Mutations in a minibinder against an Acidilobus PaREP1/PaREP8 family protein

The binder covered a mostly helical surface of its target, an archaeal PaREP1/PaREP8 family protein from Acidilobus, where a nonpolar patch was bordered by charged side chains. All structures, gains and losses described here were computed, not measured.

Target sequence: MTPTTKYMELLKAAEDLVYSSRSAARTYHRWGREDAVKELRQIEELAASVVEAIASGRAEKLRDLYFEVTQVSVTYSRNRYADPRVSSSLLYMRNLLAEYAKS

Starting binder, 69 residues: SDLEDFRAYFANPKLAGLFFEWVKAHGRLRSAEERIALGEDTGAVRRLKARAERESERYARKEDEAERE

Here is the predicted structure of the unmutated complex.
Amino acid sequence: MTPTTKYMELLKAAEDLVYSSRSAARTYHRWGREDAVKELRQIEELAASVVEAIASGRAEKLRDLYFEVTQVSVTYSRNRYADPRVSSSLLYMRNLLAEYAKS
Amino acid sequence: SDLEDFRAYFANPKLAGLFFEWVKAHGRLRSAEERIALGEDTGAVRRLKARAERESERYARKEDEAERE
């Protein structure tokens, strides 16, 4: 079993969200649901920003992203067409980010 | 605070360096995994995946050892 720090865990969670949102966007695109695709592209960009903030060690950016992620998570949780895997991944990433906003 | 702990971690050049090497190796692993998932399941991609997995595990172990010191 490979050791995992909490910073590695957050980066993995953000990467999982990048790929799950990208995958869901491909599915909704095939279904002709371009409003859902647009929303998923925004989630992908947000997740990618979290990856970049962790990978670059930028603490203040990470705190700023927590607030944006929280807003987006609440909005997406109310979307009746939300992809359940994306919704769960987004919430998980938000929960991990919460530890870094407590200061 | 958790944010101050994050700043201190990445201010430590040994820990930050090992973490960044892990990030790079892990990124190659995730990229190979995505290529396989999209249908590019070749021996070459499988070998890239295996190499990236070994390197990511190596750097994770080194980081863990350094953090405990």

In the binder's first helix, Leu3 and Phe6 lay against target Ala59 and its neighbours. The second helix placed Phe19 and Trp22 over target Tyr7, Met8 and Leu11, then paired His26, Arg30 and Glu34 with target Glu15, Asp16 and Arg26, respectively. The third helix met the target's N-terminal end. All mutations were in the binder.

L3R/W22Y/A37S was predicted to destabilize the complex greatly. Leu3 had rested on target Ala59 and Arg63, and Trp22 on target Met8, Leu11 and Lys12, while Ala37 had no lasting contact. The mutant could not be placed reliably, so repulsion from Arg63 and poorer coverage by the smaller ring were only possible explanations.

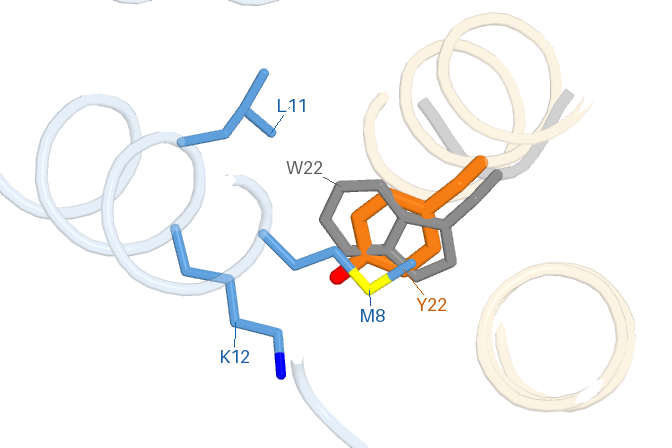
W22Y overlaid on the earlier pose, with the old side chain gray, the new one orange, and target Met8, Leu11 and Lys12 blue. Here and below, any dashes link polar atoms that lie close in one sampled model; some don't hold up in repeat predictions, and the text doesn't count them.

With D2L/E34L/E57K, predicted affinity fell sharply. Asp2 and Glu34 had formed salt bridges with target Lys6 and Arg26, which leucine cannot do, and Glu57 had touched target Thr2. The lost charge pairs may have mattered, but the new arrangement was uncertain.

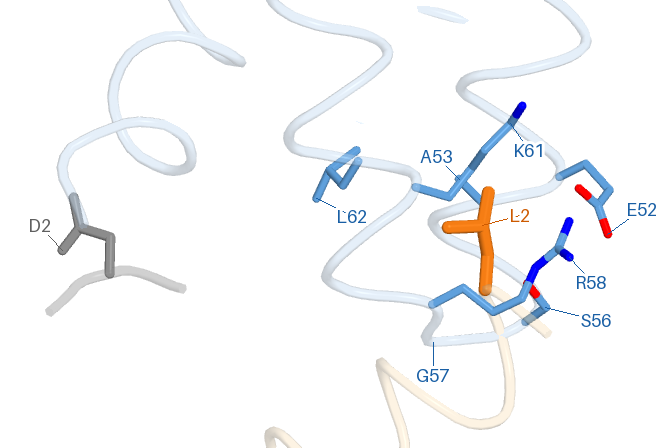
D2L overlaid on the earlier pose, with target residues including Ser56, Arg58 and Lys61.

L3A/A25L/H26R came out far behind the start in the prediction. It shortened Leu3, enlarged the noncontacting Ala25, and replaced a histidine that had hydrogen-bonded to target Glu15 beside Lys12. Arginine might be unwelcome near that lysine, although no dependable structure showed this.

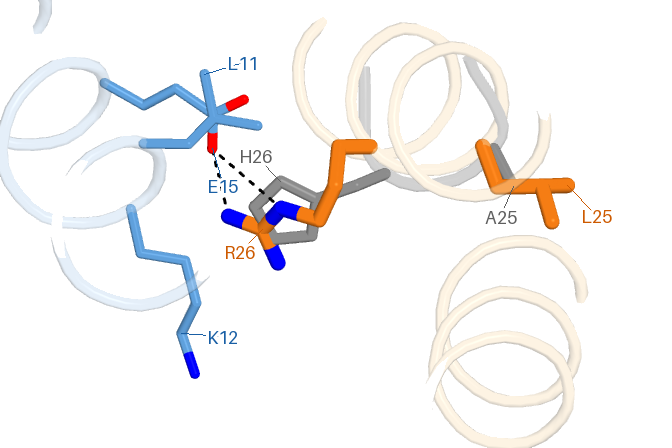
H26R and A25L with target Leu11, Lys12 and Glu15.

For S1N/E34S, computed binding went down steeply. Ser1 had touched target Ser103, and Glu34 had lain against target Tyr19 while pairing with Arg26. The binding mode was unresolved, but a short, neutral serine would be unlikely to replace the glutamate's interactions.

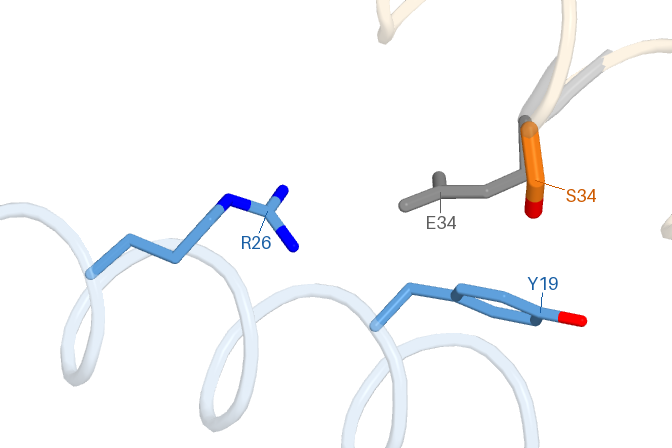
E34S overlaid on the earlier pose, with target Tyr19 and Arg26.

D2I/E63R/D64N was predicted to destabilize the complex. Ile2 still touched target Glu99 and Tyr100 but merely leaned on Lys6, without the salt bridge. In the third helix, Arg63 left target Met8 and only grazed Thr4, while Asn64 lost target Pro3. Either region could have contributed.

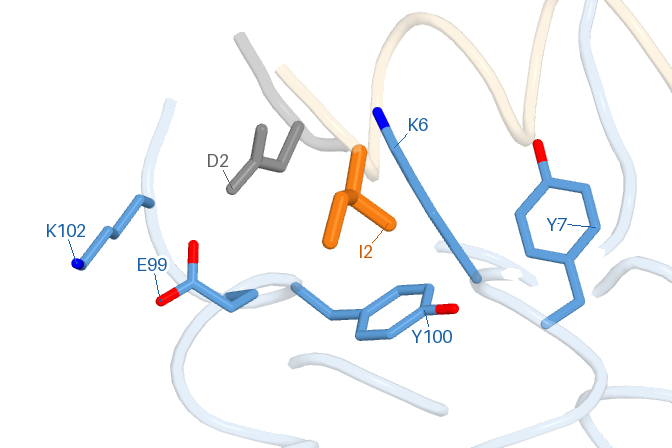
D2I with target Lys6, Tyr7, Glu99 and Tyr100.

D2A/L3A/W22Y lowered predicted affinity by a wide margin. It removed the charge facing target Lys6 and shrank the side chains over target Ala59 and Met8. Reduced surface coverage was a plausible cause, though the binder's position remained unclear.

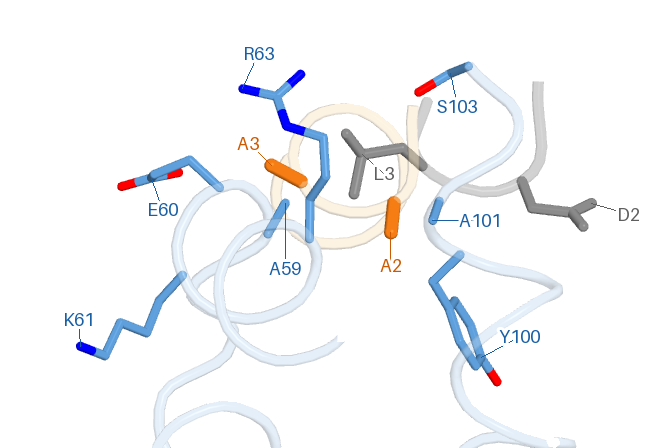
D2A and L3A overlaid on the earlier pose, with target residues including Ala59, Arg63 and Tyr100.

L3I/L38Y finished well behind in the prediction. Isoleucine changed the branching of the side chain facing target Ala59 and Arg63, and tyrosine added bulk where Leu38 had just brushed target Arg26. No trustworthy contacts were available to explain the drop.

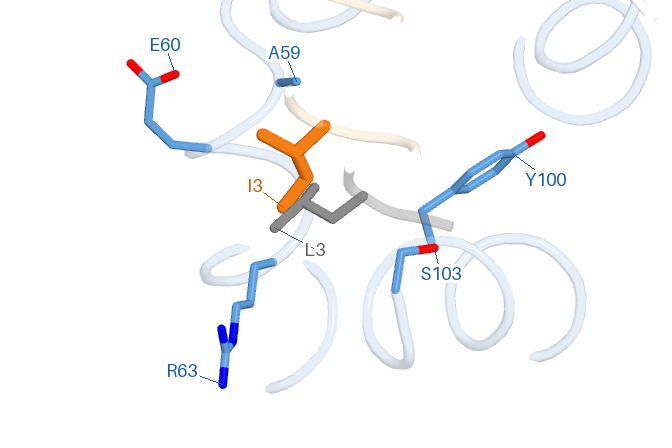
L3I with target Ala59, Glu60, Arg63 and Tyr100.

With D2Y/E34F, computed binding went down markedly, and no convincing placement emerged. Aromatic rings replaced the acids that had paired with target Lys6 and Arg26. As with the leucines tried there, extra nonpolar surface apparently did not make up for the charges.

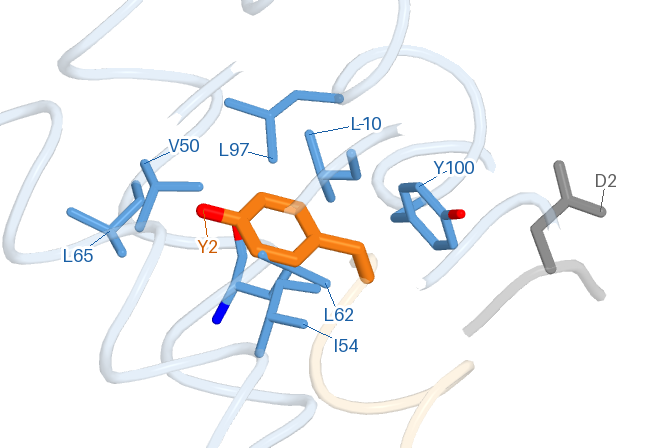
D2Y overlaid on the earlier pose, with target residues including Ile54, Leu62 and Tyr100.

F10S/F19L/R30I was predicted to destabilize the complex severely. Phe10 had covered target Gly57, Phe19 had sat among target Tyr7, Met8 and Ile54, and Arg30 had paired with target Asp16. Both aromatic packing and charge pairing probably suffered, but the mutant's geometry was uncertain.

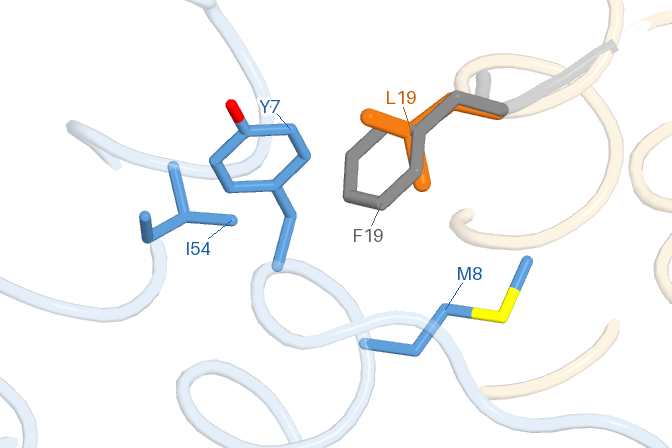
F19L overlaid on the earlier pose, with target Tyr7, Met8 and Ile54.

With D2E/Y9F/A60I, predicted affinity rose sharply. Glu2 kept the salt bridge to target Lys6, and its charge no longer sat close to that of target Glu99, perhaps because of its longer reach. Phe9 added target Pro3 to its contact with Tyr7, and Ile60 offered target Met8 a larger nonpolar side chain. Binder Glu67 also gained a hydrogen bond to the backbone of target Thr4, although binder Phe19 lost target Met8. No single mutation could be credited, and all three were carried forward in the best design so far.

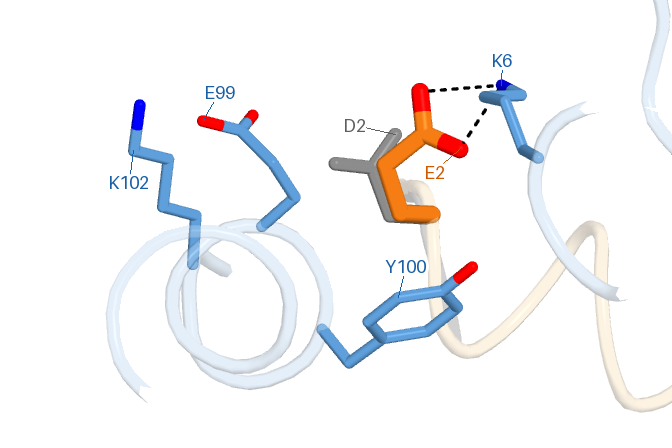
D2E with target Lys6, Glu99, Tyr100 and Lys102.

L3A/F9Y came out far behind that design in the prediction. Leu3 had nestled against target Ala59, Arg63 and Tyr100, whereas Ala3 scarcely reached Ala59 and Tyr100. Tyr9 kept the ring's contacts and added a hydrogen bond to target Thr4, which made the loss of leucine the likelier cause.

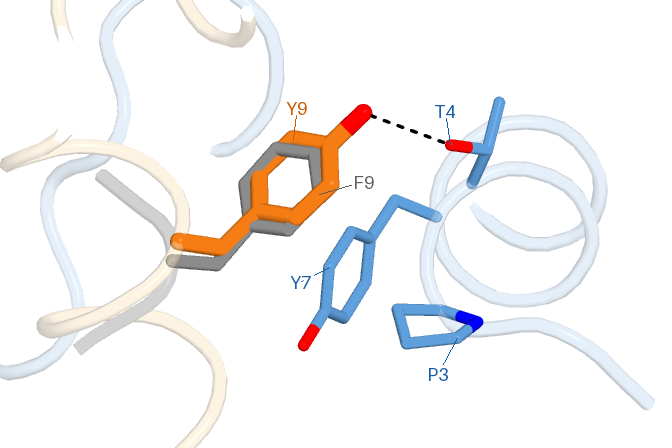
F9Y with target Pro3, Thr4 and Tyr7.

F9Y/F20Q was predicted to stabilize the complex. Tyr9 again hydrogen-bonded to target Thr4, this time with binder Leu3 intact. Phe20 had lain on target Ala55 and Ser56, and Gln20 instead formed a hydrogen bond to the Ala55 backbone. Polar groups with available partners seemed to suit these sites, though their contributions were not separated. Both mutations were kept, making this the best design so far.

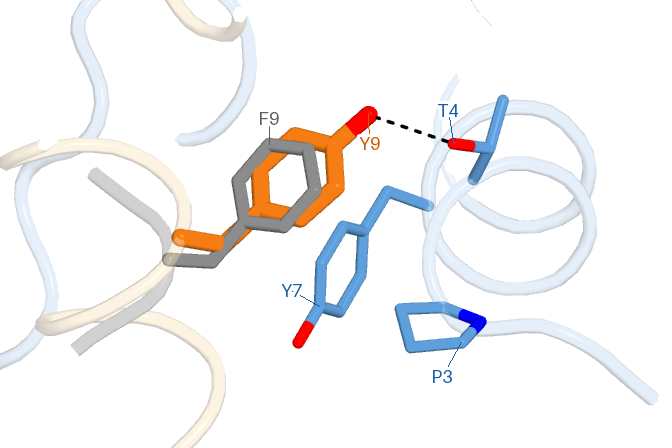
F9Y beside target Pro3, Thr4 and Tyr7.

For L3I/E34T/L38V, computed binding went far down from that level. Ile3 touched the same target residues as leucine had. Thr34, however, lost the salt bridge to target Arg26 and hardly met Tyr19, and Val38 no longer reached Arg26. This pointed to the shortened side chains on the second helix, without clearing isoleucine.

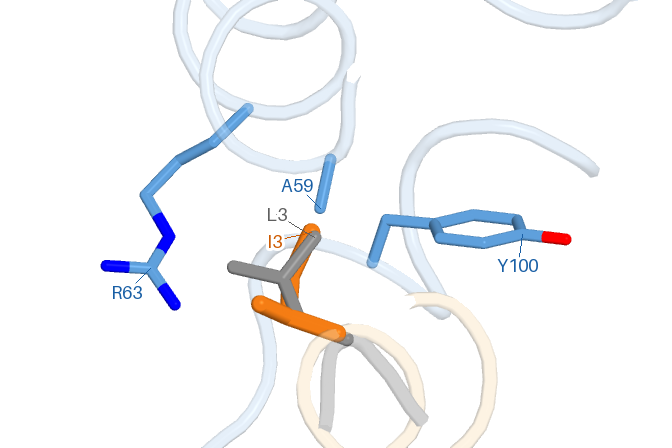
L3I with target Ala59, Arg63 and Tyr100.

With F6I/R7Q/E34N, predicted affinity fell. Phe6 had filled a site lined by target Tyr7, Ile54, Gly57, Ala59, Leu62 and Tyr100, whereas Ile6 lay against Pro3, Thr4 and Tyr7, suggesting that the ring fitted that site better. Gln7 and Asn34 also gave up salt bridges to target Glu60 and Arg26, so the cost may have been shared.

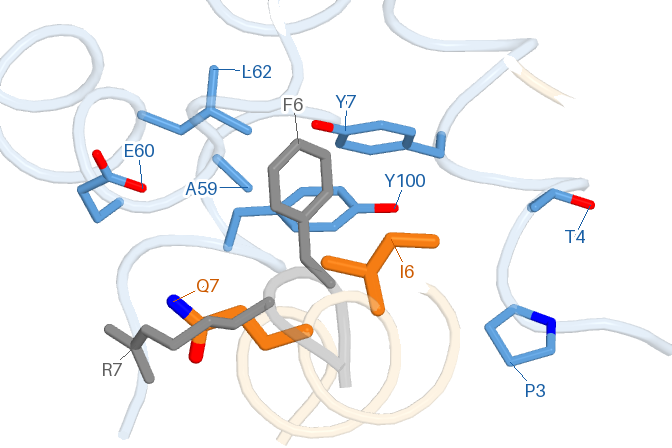
F6I and R7Q with target residues including Tyr7, Ala59, Glu60 and Leu62.

Y9I/H26Y/E34W was predicted to destabilize the complex strongly. Ile9 could not hydrogen-bond to target Thr4, and Tyr26 spread over target Met8, Leu11 and Lys12 without bonding to Glu15. Trp34 gained a hydrogen bond to target Asp16 but lost Arg26. The new contacts apparently did not compensate for the original polar pairings.

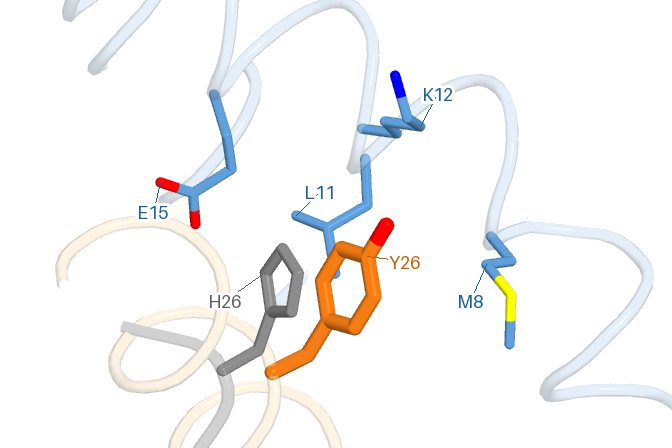
H26Y with target Met8, Leu11, Lys12 and Glu15.

F10M/H26N/D64S trailed the best design so far by a large margin in the prediction. Met10 lost target Tyr7 and only skimmed Gly57. Asn26 kept the hydrogen bond to target Glu15 but no longer rested on Lys12, whose positive charge now lay near binder Arg30. Ser64 gave up only a marginal contact with target Thr4, so poorer packing at binder positions 10 and 26 seemed more important.

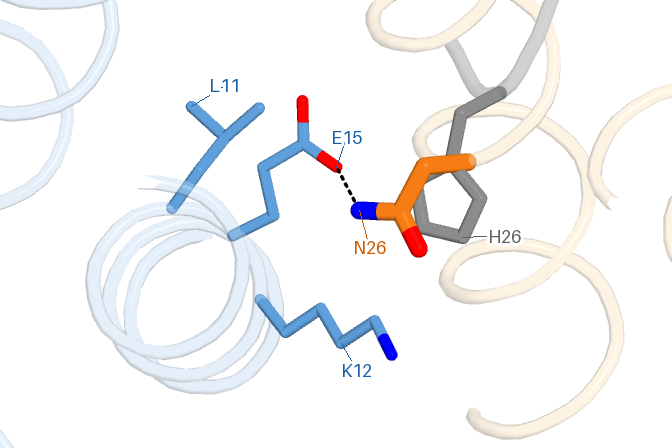
H26N with target Leu11, Lys12 and Glu15.

With L3A/Q20R/R51A, computed binding went down greatly. Ala3 again fell short of the surface that leucine had covered, and Arg20 touched target Ala55 without the backbone hydrogen bond. Binder Tyr9 also lost its bond to target Thr4. Binder position 51 had no persistent contact before or after, so contacts did not reveal its role.

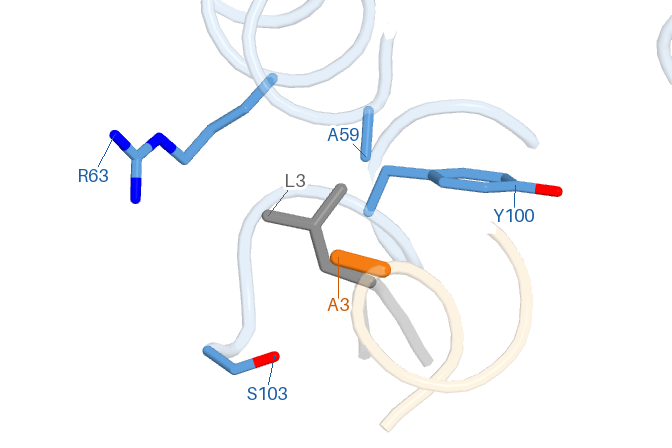
L3A with target Ala59, Arg63, Tyr100 and Ser103.

The best design overall was D2E/F20Q/A60I, with position 9 returned to its starting tyrosine. It came out far ahead of the start in the prediction, and its interface was modelled with confidence.

Final binder sequence: SELEDFRAYFANPKLAGLFQEWVKAHGRLRSAEERIALGEDTGAVRRLKARAERESERYIRKEDEAERE

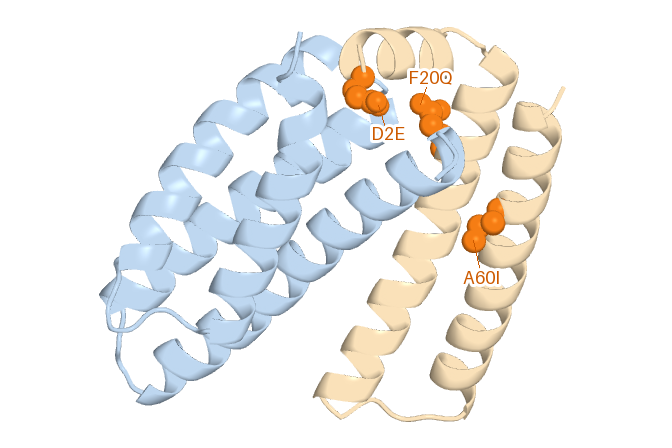
The final complex, with the target pale blue, the binder pale orange, and side chains differing from the start as orange spheres.

The predictions favored a binder with large nonpolar side chains at the centre of the interface: Leu3 against target Ala59, Arg63 and Tyr100; Phe6, Phe10 and Phe19 around target Tyr7; and Trp22 and Ile60 on target Met8. At the edges, they favored complementary charges, with binder Glu2, Arg7, Arg30 and Glu34 facing target Lys6, Glu60, Asp16 and Arg26, respectively. Hydrogen bonds from binder Tyr9 and Glu67 to target Thr4, from Gln20 to the target Ala55 backbone, and from His26 to target Glu15 completed the site.

The changes to avoid were shortening Leu3, removing the acid at binder position 2 or 34, replacing His26, and trimming the central aromatic residues. Because every mutant combined several mutations, these preferences were inferences, best supported at positions 3 and 34, where varied replacements consistently accompanied lower predicted affinity.